Biochemist: The target's only tryptophan sits in a helix at the site our nanobody faces. The target is a TerB family tellurite resistance protein from an Ignavibacteria bacterium.

Its sequence is: MFTQDESNYLRGLIILAAVDRDITESERRFIMDIGKKLGFERRYCAESIEGVLNNEYLDQTIPVFSNPNTAEKFLQDCYRLAMVDNQLNFKEASWINVVAINNNILHVEFMEDS

The starting nanobody is: QVQLVESGGGSVQAGGSLRLSCAASGNTSEIDIMGWFRQGPGKEREGVASILTDTNDTYYTDSVKGRFTISQDNAKNTIYLQMNSLKPEDTAMYFCAGVPRDRGLIIINDGNLYWGRGTQVTVSS

Modelled complex:
Amino acid sequence: MFTQDESNYLRGLIILAAVDRDITESERRFIMDIGKKLGFERRYCAESIEGVLNNEYLDQTIPVFSNPNTAEKFLQDCYRLAMVDNQLNFKEASWINVVAINNNILHVEFMEDS
Amino acid sequence: QVQLVESGGGSVQAGGSLRLSCAASGNTSEIDIMGWFRQGPGKEREGVASILTDTNDTYYTDSVKGRFTISQDNAKNTIYLQMNSLKPEDTAMYFCAGVPRDRGLIIINDGNLYWGRGTQVTVSS
Repeated sequence: MFTQDESNYLRGLIILAAVDRDITESERRFIMDIGKKLGFERRYCAESIEGVLNNEYLDQTIPVFSNPNTAEKFLQDCYRLAMVDNQLNFKEASWINVVAINNNILHVEFMEDS
Repeated sequence: QVQLVESGGGSVQAGGSLRLSCAASGNTSEIDIMGWFRQGPGKEREGVASILTDTNDTYYTDSVKGRFTISQDNAKNTIYLQMNSLKPEDTAMYFCAGVPRDRGLIIINDGNLYWGRGTQVTVSS
């Protein structure tokens, strides 16, 4: 059974990748890798990605984590995902900033390698 | 700089509605994200809703989604929070916040947020 934080984590990464309504192969691989590390079945992660892409509305819920350390890790993975194609676009940056301020994280150093 | 002034707070019975306003003045073109936060008695401040001023995209925390609506009037440099189906748990000081326009992440750039003074919302049972 997965916690709310784990479910928010996976869903949050998918929403970030889908802000432009397109998920690249590199972004898909990143999400699938994180989903595996969280303990989700591969099929479930793939279905979750397609579920978000098939929805006309992106989920407007801000993921809020009960554990601040999880929120910081999430933001670091958001940054890595957003930079997978070597550029942080405006929509991605804005969404990451919204998540950060709503998790009370206003200063985090991003680690470029794992 | 930017000044943010909230209004519309007050007391209401559970199930009622209130509409908060936050008027921004000064160099308002420097703001690309605005939002509402709240702090209840003995609690840490928490997010409520956010809006991207350029795209009008809106976001909500779980506790208010479906009950609260954030909106903006760019001609007036004002954001609103329509609060419906109010519960005693919504009792808090509500703050308006503005995020300085930046091409990067505020958590990397050590950006200073703009904050209003807050407006009290009290929901009685």

Numbering each chain sequentially, without an antibody scheme, how do they meet?

Structural biologist: Binder Y59 rests against that tryptophan, W95, while binder Y60 pairs backbones with target Q60 and I62. CDR3 lies against the helix and the loop after it. Every structure here is computed, and every verdict on binding is a prediction from a modelled interface, not a measurement.

Biochemist: In CDR3, I106 leans on target N97. Does I106G make the binder stickier?

Structural biologist: No, it is predicted to be far less sticky, and no reliable pose emerges. Glycine probably costs both packing and loop rigidity.

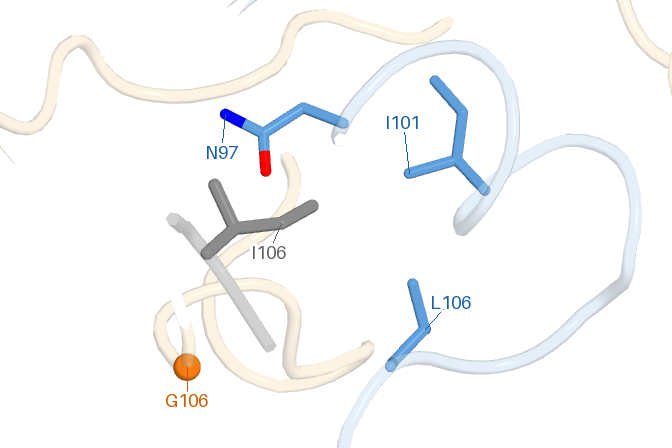
I106G overlaid on the parent's pose, with the old side chain gray, the new residue orange, and target N97, I101 and L106 blue. In every panel, a dashed line is a polar contact in that particular model; the text goes by what most predictions agree on, which may be fewer bonds.

Biochemist: Its neighbour I107 contacts target L106 and V108. Is I107T an upgrade over the parent sequence?

Structural biologist: No, a predicted sideways move, so the parent stays. Threonine just grazes target H107 and V108, suggesting that isoleucine's full bulk is dispensable.

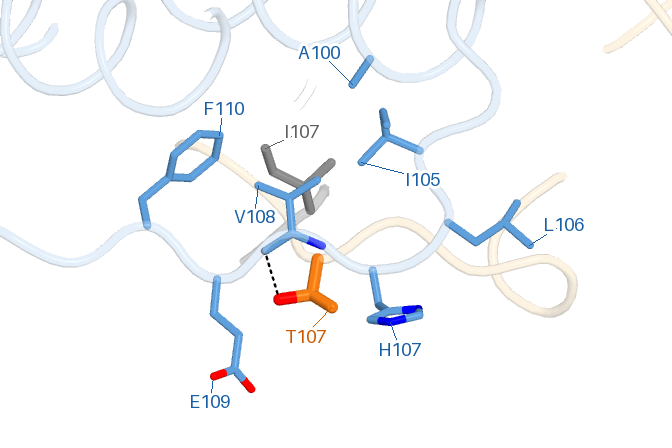
I107T beside target L106, H107 and V108.

Biochemist: L113, also in CDR3, has no steady target contact. Is L113F better, worse or a tie?

Structural biologist: Worse, by prediction. The ring brushes target L106 and the pose shifts. Binder F37 gains target L106, but binder S50 leaves target V98, and binder T58 loses its hydrogen bonds to target Q60. The larger ring may unseat CDR2 indirectly.

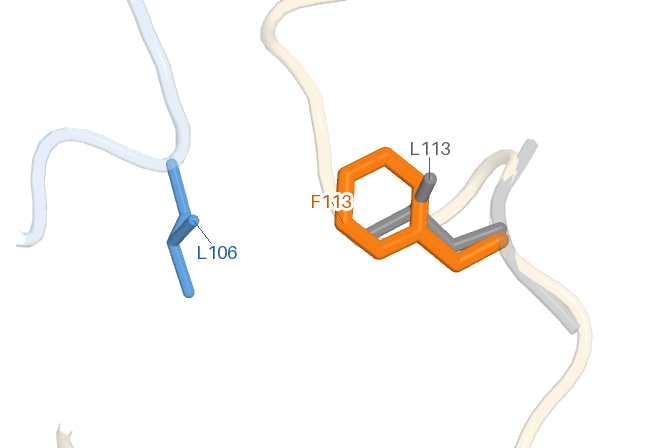
L113F near target L106, with the parent overlaid on the new pose.

Biochemist: Which direction does binding move with L113I, replacing that same noncontacting leucine?

Structural biologist: Upward in the prediction, so this becomes the parent sequence. I113 has no steady contact either. Binder I106 gains target I96 and F110, and binder I33 gains target N97, though binder L105 leaves target Y79 and some framework packing goes. The branching near the backbone may reshape CDR3.

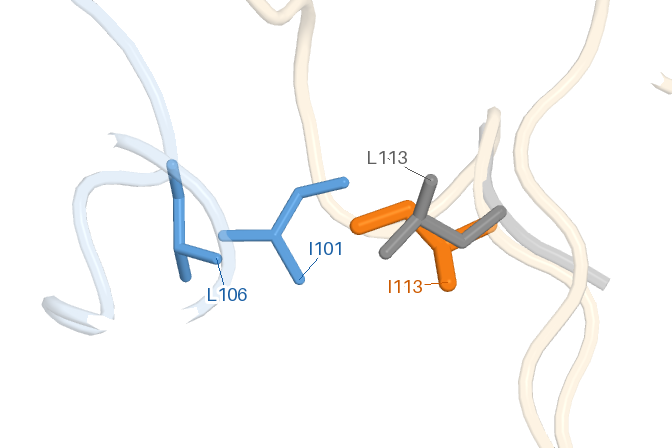
L113I with target I101 and L106.

Biochemist: T55 in CDR2 grazes target F90, and I108 in CDR3 grazes target L106 and H107. Does T55M+I108V make it stickier?

Structural biologist: No, about equally sticky as modelled, and neither is kept. Methionine lies against target F90 and K91, while valine meets target L106 and pairs backbones with H107. These added contacts don't explain the tie.

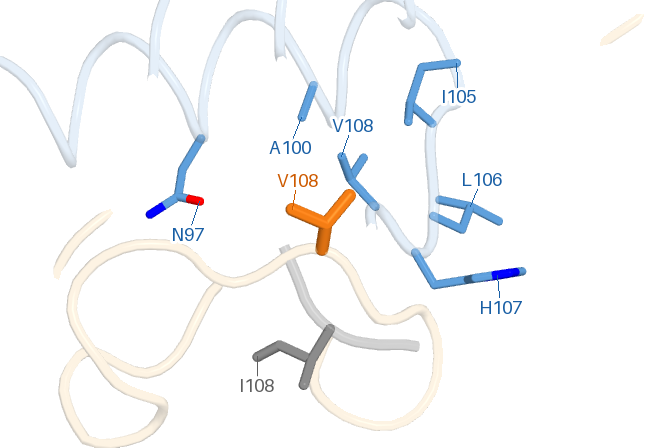
I108V among target N97, L106 and H107.

Biochemist: N109 in CDR3 lightly touches target L106. Is N109R an upgrade?

Structural biologist: No, the predicted move is sideways. R109 forms a backbone hydrogen bond with target L106, as binder I108 does with target H107. Neither bond involves arginine's charged group, which may contribute little.

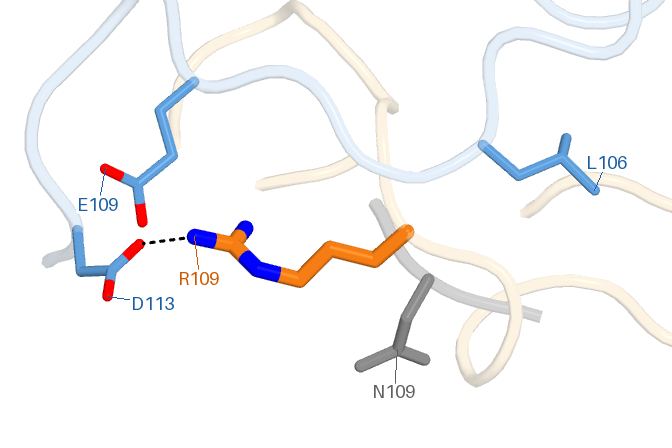
N109R with target L106, E109 and D113.

Biochemist: T58 in CDR2 hydrogen-bonds to target Q60 through backbone and side chain. Binder I107 now rests on target N97, with a backbone hydrogen bond too. How would you tag T58A+I107L?

Structural biologist: Better, as computed, and both enter the parent sequence. A58 keeps the backbone bond, L107 only skims target N97 and V108, and binder K65 regains packing against target T61. The threonine hydroxyl seems expendable, but neither change can take the credit alone.

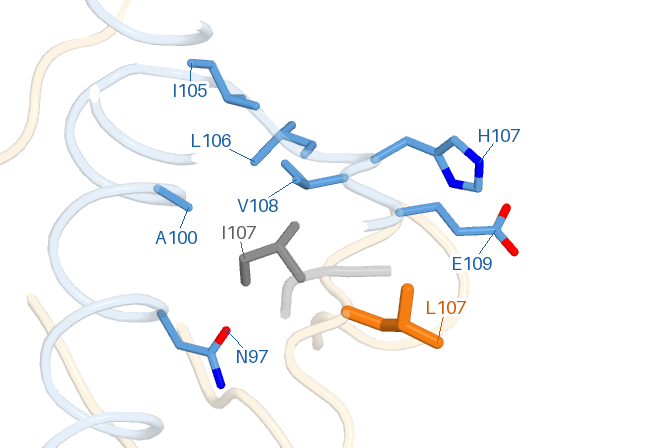
I107L near target N97, A100 and V108.

Biochemist: D32 in CDR1 sits against target F90. Which way does binding go with D32G?

Structural biologist: Nowhere; predicted binding stays flat. The contact disappears, but a carboxylate against an aromatic ring was probably worth little.

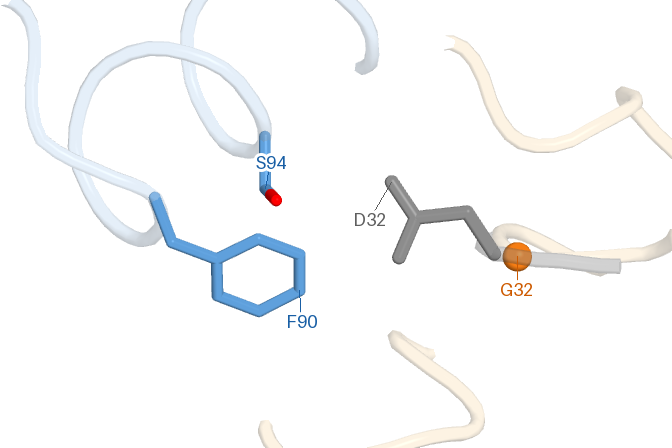
D32G beside target F90 and S94.

Biochemist: In CDR2, S50 touches target V98 and hydrogen-bonds to target N102, while D54 brushes target F90. Is the S50G+D54L candidate stickier?

Structural biologist: No, it is expected to be much less sticky, and it has no dependable pose. Losing serine's hydrogen bond is a plausible cause, though this candidate cannot separate the changes.

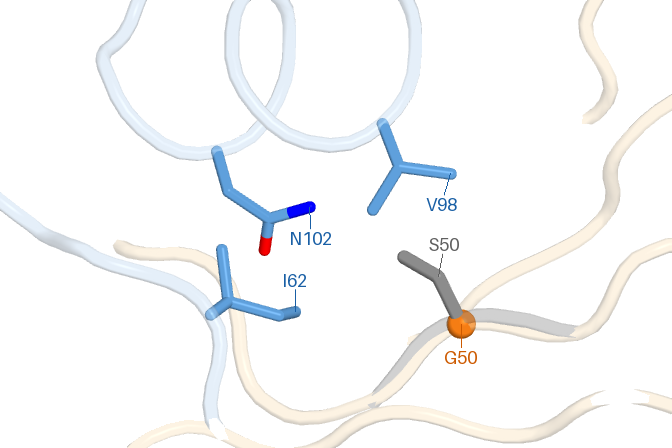
S50G overlaid on the parent's pose, with target I62, V98 and N102.

Biochemist: R101 in CDR3 just reaches target F90. Is R101Y an upgrade?

Structural biologist: No, it is modelled as a sideways move. Tyrosine settles against F90 and binder I106 picks up target N97, but pairing the aromatic rings apparently brings no net benefit.

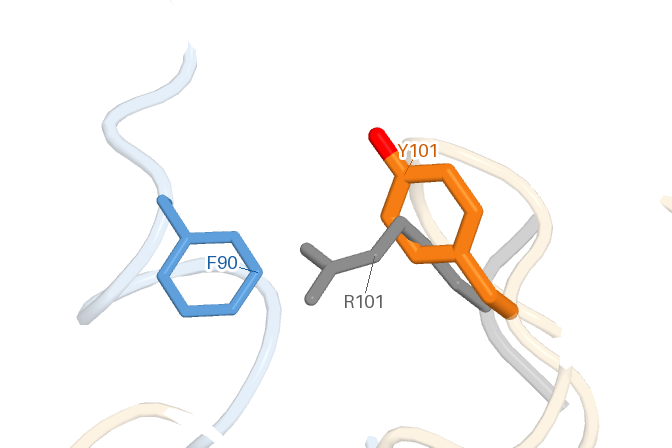
R101Y beside target F90.

Biochemist: Binder L107 skims target N97 and V108. Better, worse or tie for L107N?

Structural biologist: Far worse, in the prediction. The nanobody adopts a different pose, with N107 hydrogen-bonded to target E72. Threonine was tolerated here earlier, so polarity alone is an unlikely cause; asparagine's amide may favor another loop arrangement.

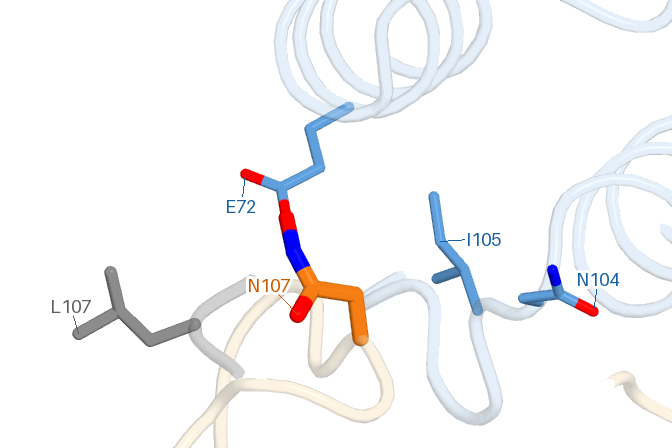
L107N with target E72, N104 and I105, the parent overlaid on the new pose.

Biochemist: Binder I108 now lies against target N97 and L106. Where does binding move with I108V alone?

Structural biologist: Computed binding stays level. Valine keeps target N97, gives up L106 and pairs backbones with H107, so the loss and gain may cancel.

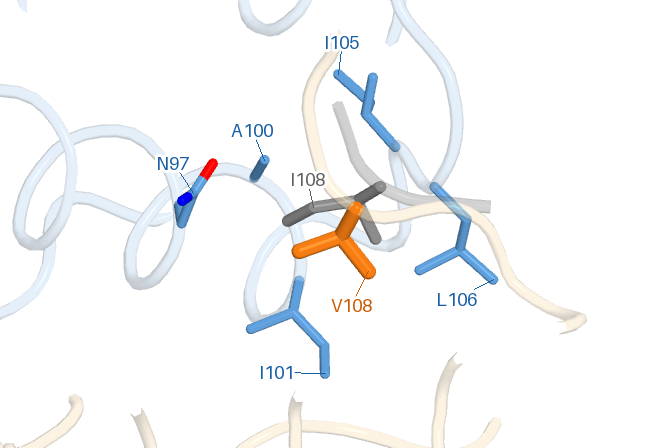
I108V among target N97, I101 and L106.

Biochemist: Binder S50 has its contact with target V98 and its hydrogen bond to N102. Does S50A make the binder stickier?

Structural biologist: No, far less sticky, by prediction. Alanine still touches V98, but the bond to N102 is gone. Since only the hydroxyl is removed, that bond looks important.

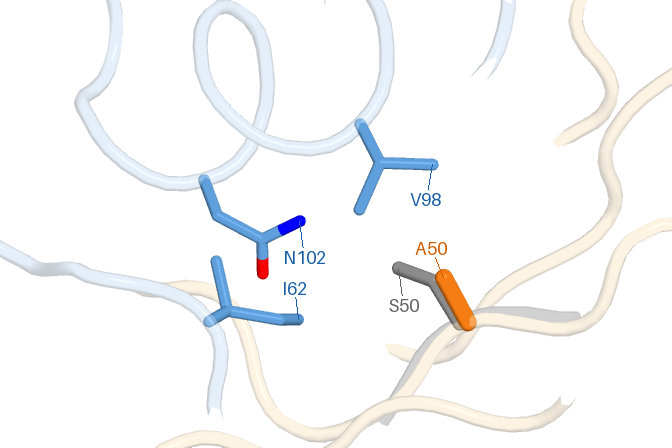
S50A facing target I62, V98 and N102.

Biochemist: L52 in CDR2 rests on target S94. Is L52V an upgrade?

Structural biologist: Yes, a predicted upgrade, and it joins the parent sequence. Valine keeps target S94 and adds F90, which binder T55 now meets too. The shorter side chain may let CDR2 sit closer to the helix.

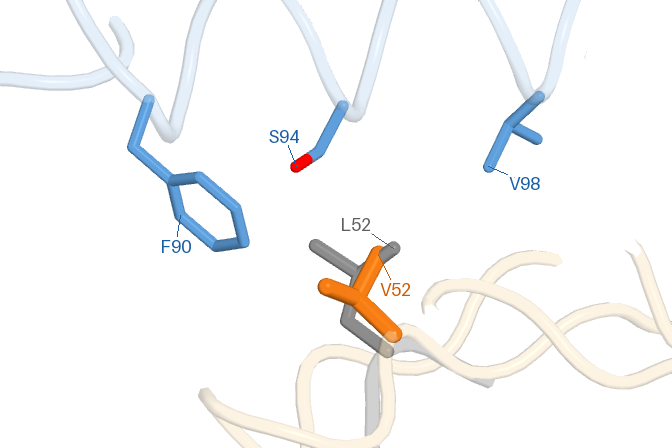
L52V with target F90, S94 and V98.

Biochemist: With V52 against target F90 and S94, what tag does V52I get?

Structural biologist: A predicted tie, so valine stays. Isoleucine keeps both contacts, although binder D57 loses its salt bridge to target K91 and binder Y59 leaves target V98. Both residues branch at the beta carbon, unlike leucine, so shape may matter more than size.

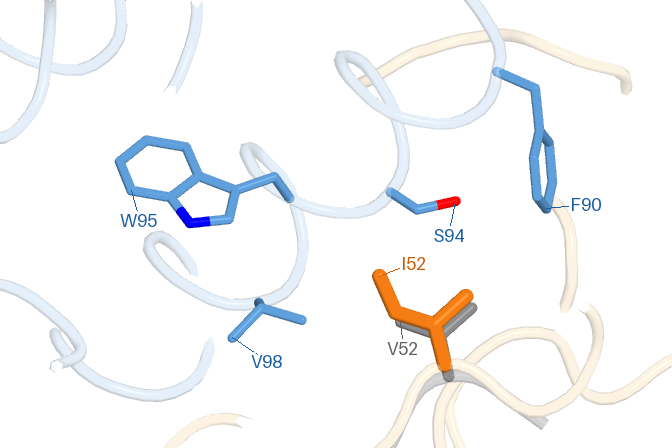
V52I with target F90, S94, W95 and V98.

Biochemist: Which direction does binding take with S50T, at the serine that meets target V98 and N102?

Structural biologist: It stays flat in the model, and serine remains. Threonine preserves the V98 contact and the N102 hydrogen bond, supporting the idea that the hydroxyl is what counts.

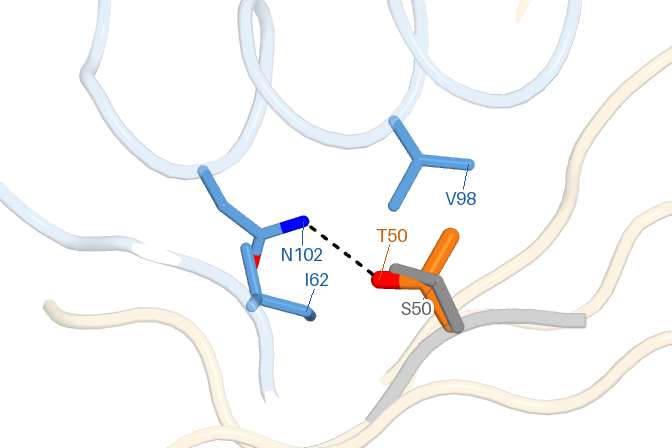
S50T facing target I62, V98 and N102.

Biochemist: Does S50Y, replacing that same partner of target V98 and N102, make it stickier?

Structural biologist: No, the prediction is far less sticky, without a trustworthy pose. Tyrosine has a hydroxyl, but on a ring probably too large for this space.

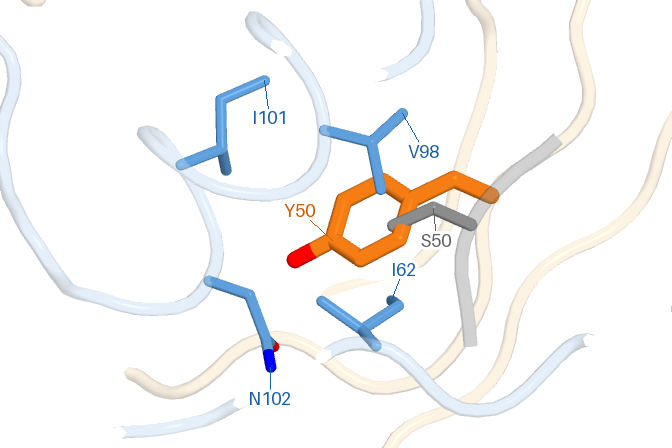
S50Y overlaid on the parent's pose, with target I62, V98, I101 and N102.

Biochemist: Which candidate is best overall?

Structural biologist: The one carrying L52V+T58A+I107L+L113I. It is predicted to bind far better than the start, with a confidently modelled interface.

Its sequence is: QVQLVESGGGSVQAGGSLRLSCAASGNTSEIDIMGWFRQGPGKEREGVASIVTDTNDAYYTDSVKGRFTISQDNAKNTIYLQMNSLKPEDTAMYFCAGVPRDRGLILINDGNIYWGRGTQVTVSS

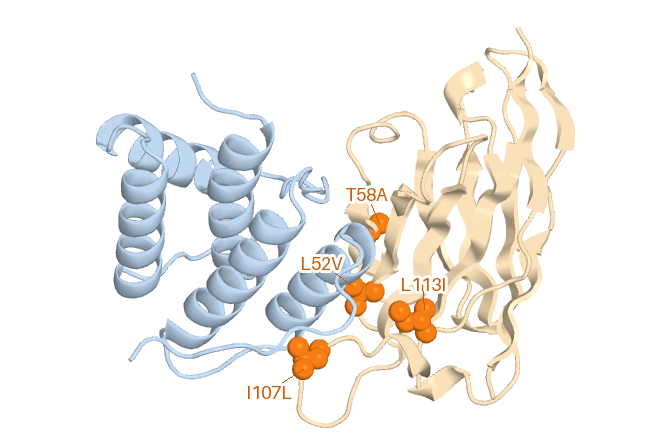
The final complex, target pale blue and binder pale orange, with the side chains of L52V+T58A+I107L+L113I as orange spheres.

Biochemist: So what does this target want from a binder?

Structural biologist: Along the helix, the predictions favor a small hydroxyl side chain, serine or threonine, at binder position 50 for target N102, and valine or isoleucine at 52 for target F90 and S94. Binder Y59 covers target W95, Y60 pairs backbones with the target loop, and I33 and F37 add hydrophobic packing. Binder D57 and K65 form salt bridges with target K91 and D59. None of those six was varied, so their roles rest on modelled contacts alone.

In CDR3, they favor a substantial hydrophobic residue at 106, where isoleucine meets target Y79, L88, A93, I96 and F110, along with isoleucine or valine at binder 108 and isoleucine at 113. Alanine at 58 and leucine at 107 are supported only as a pair. The predictions argue against glycine at 106, asparagine at 107, phenylalanine at 113, and either removing the hydroxyl or adding a bulky ring at 50.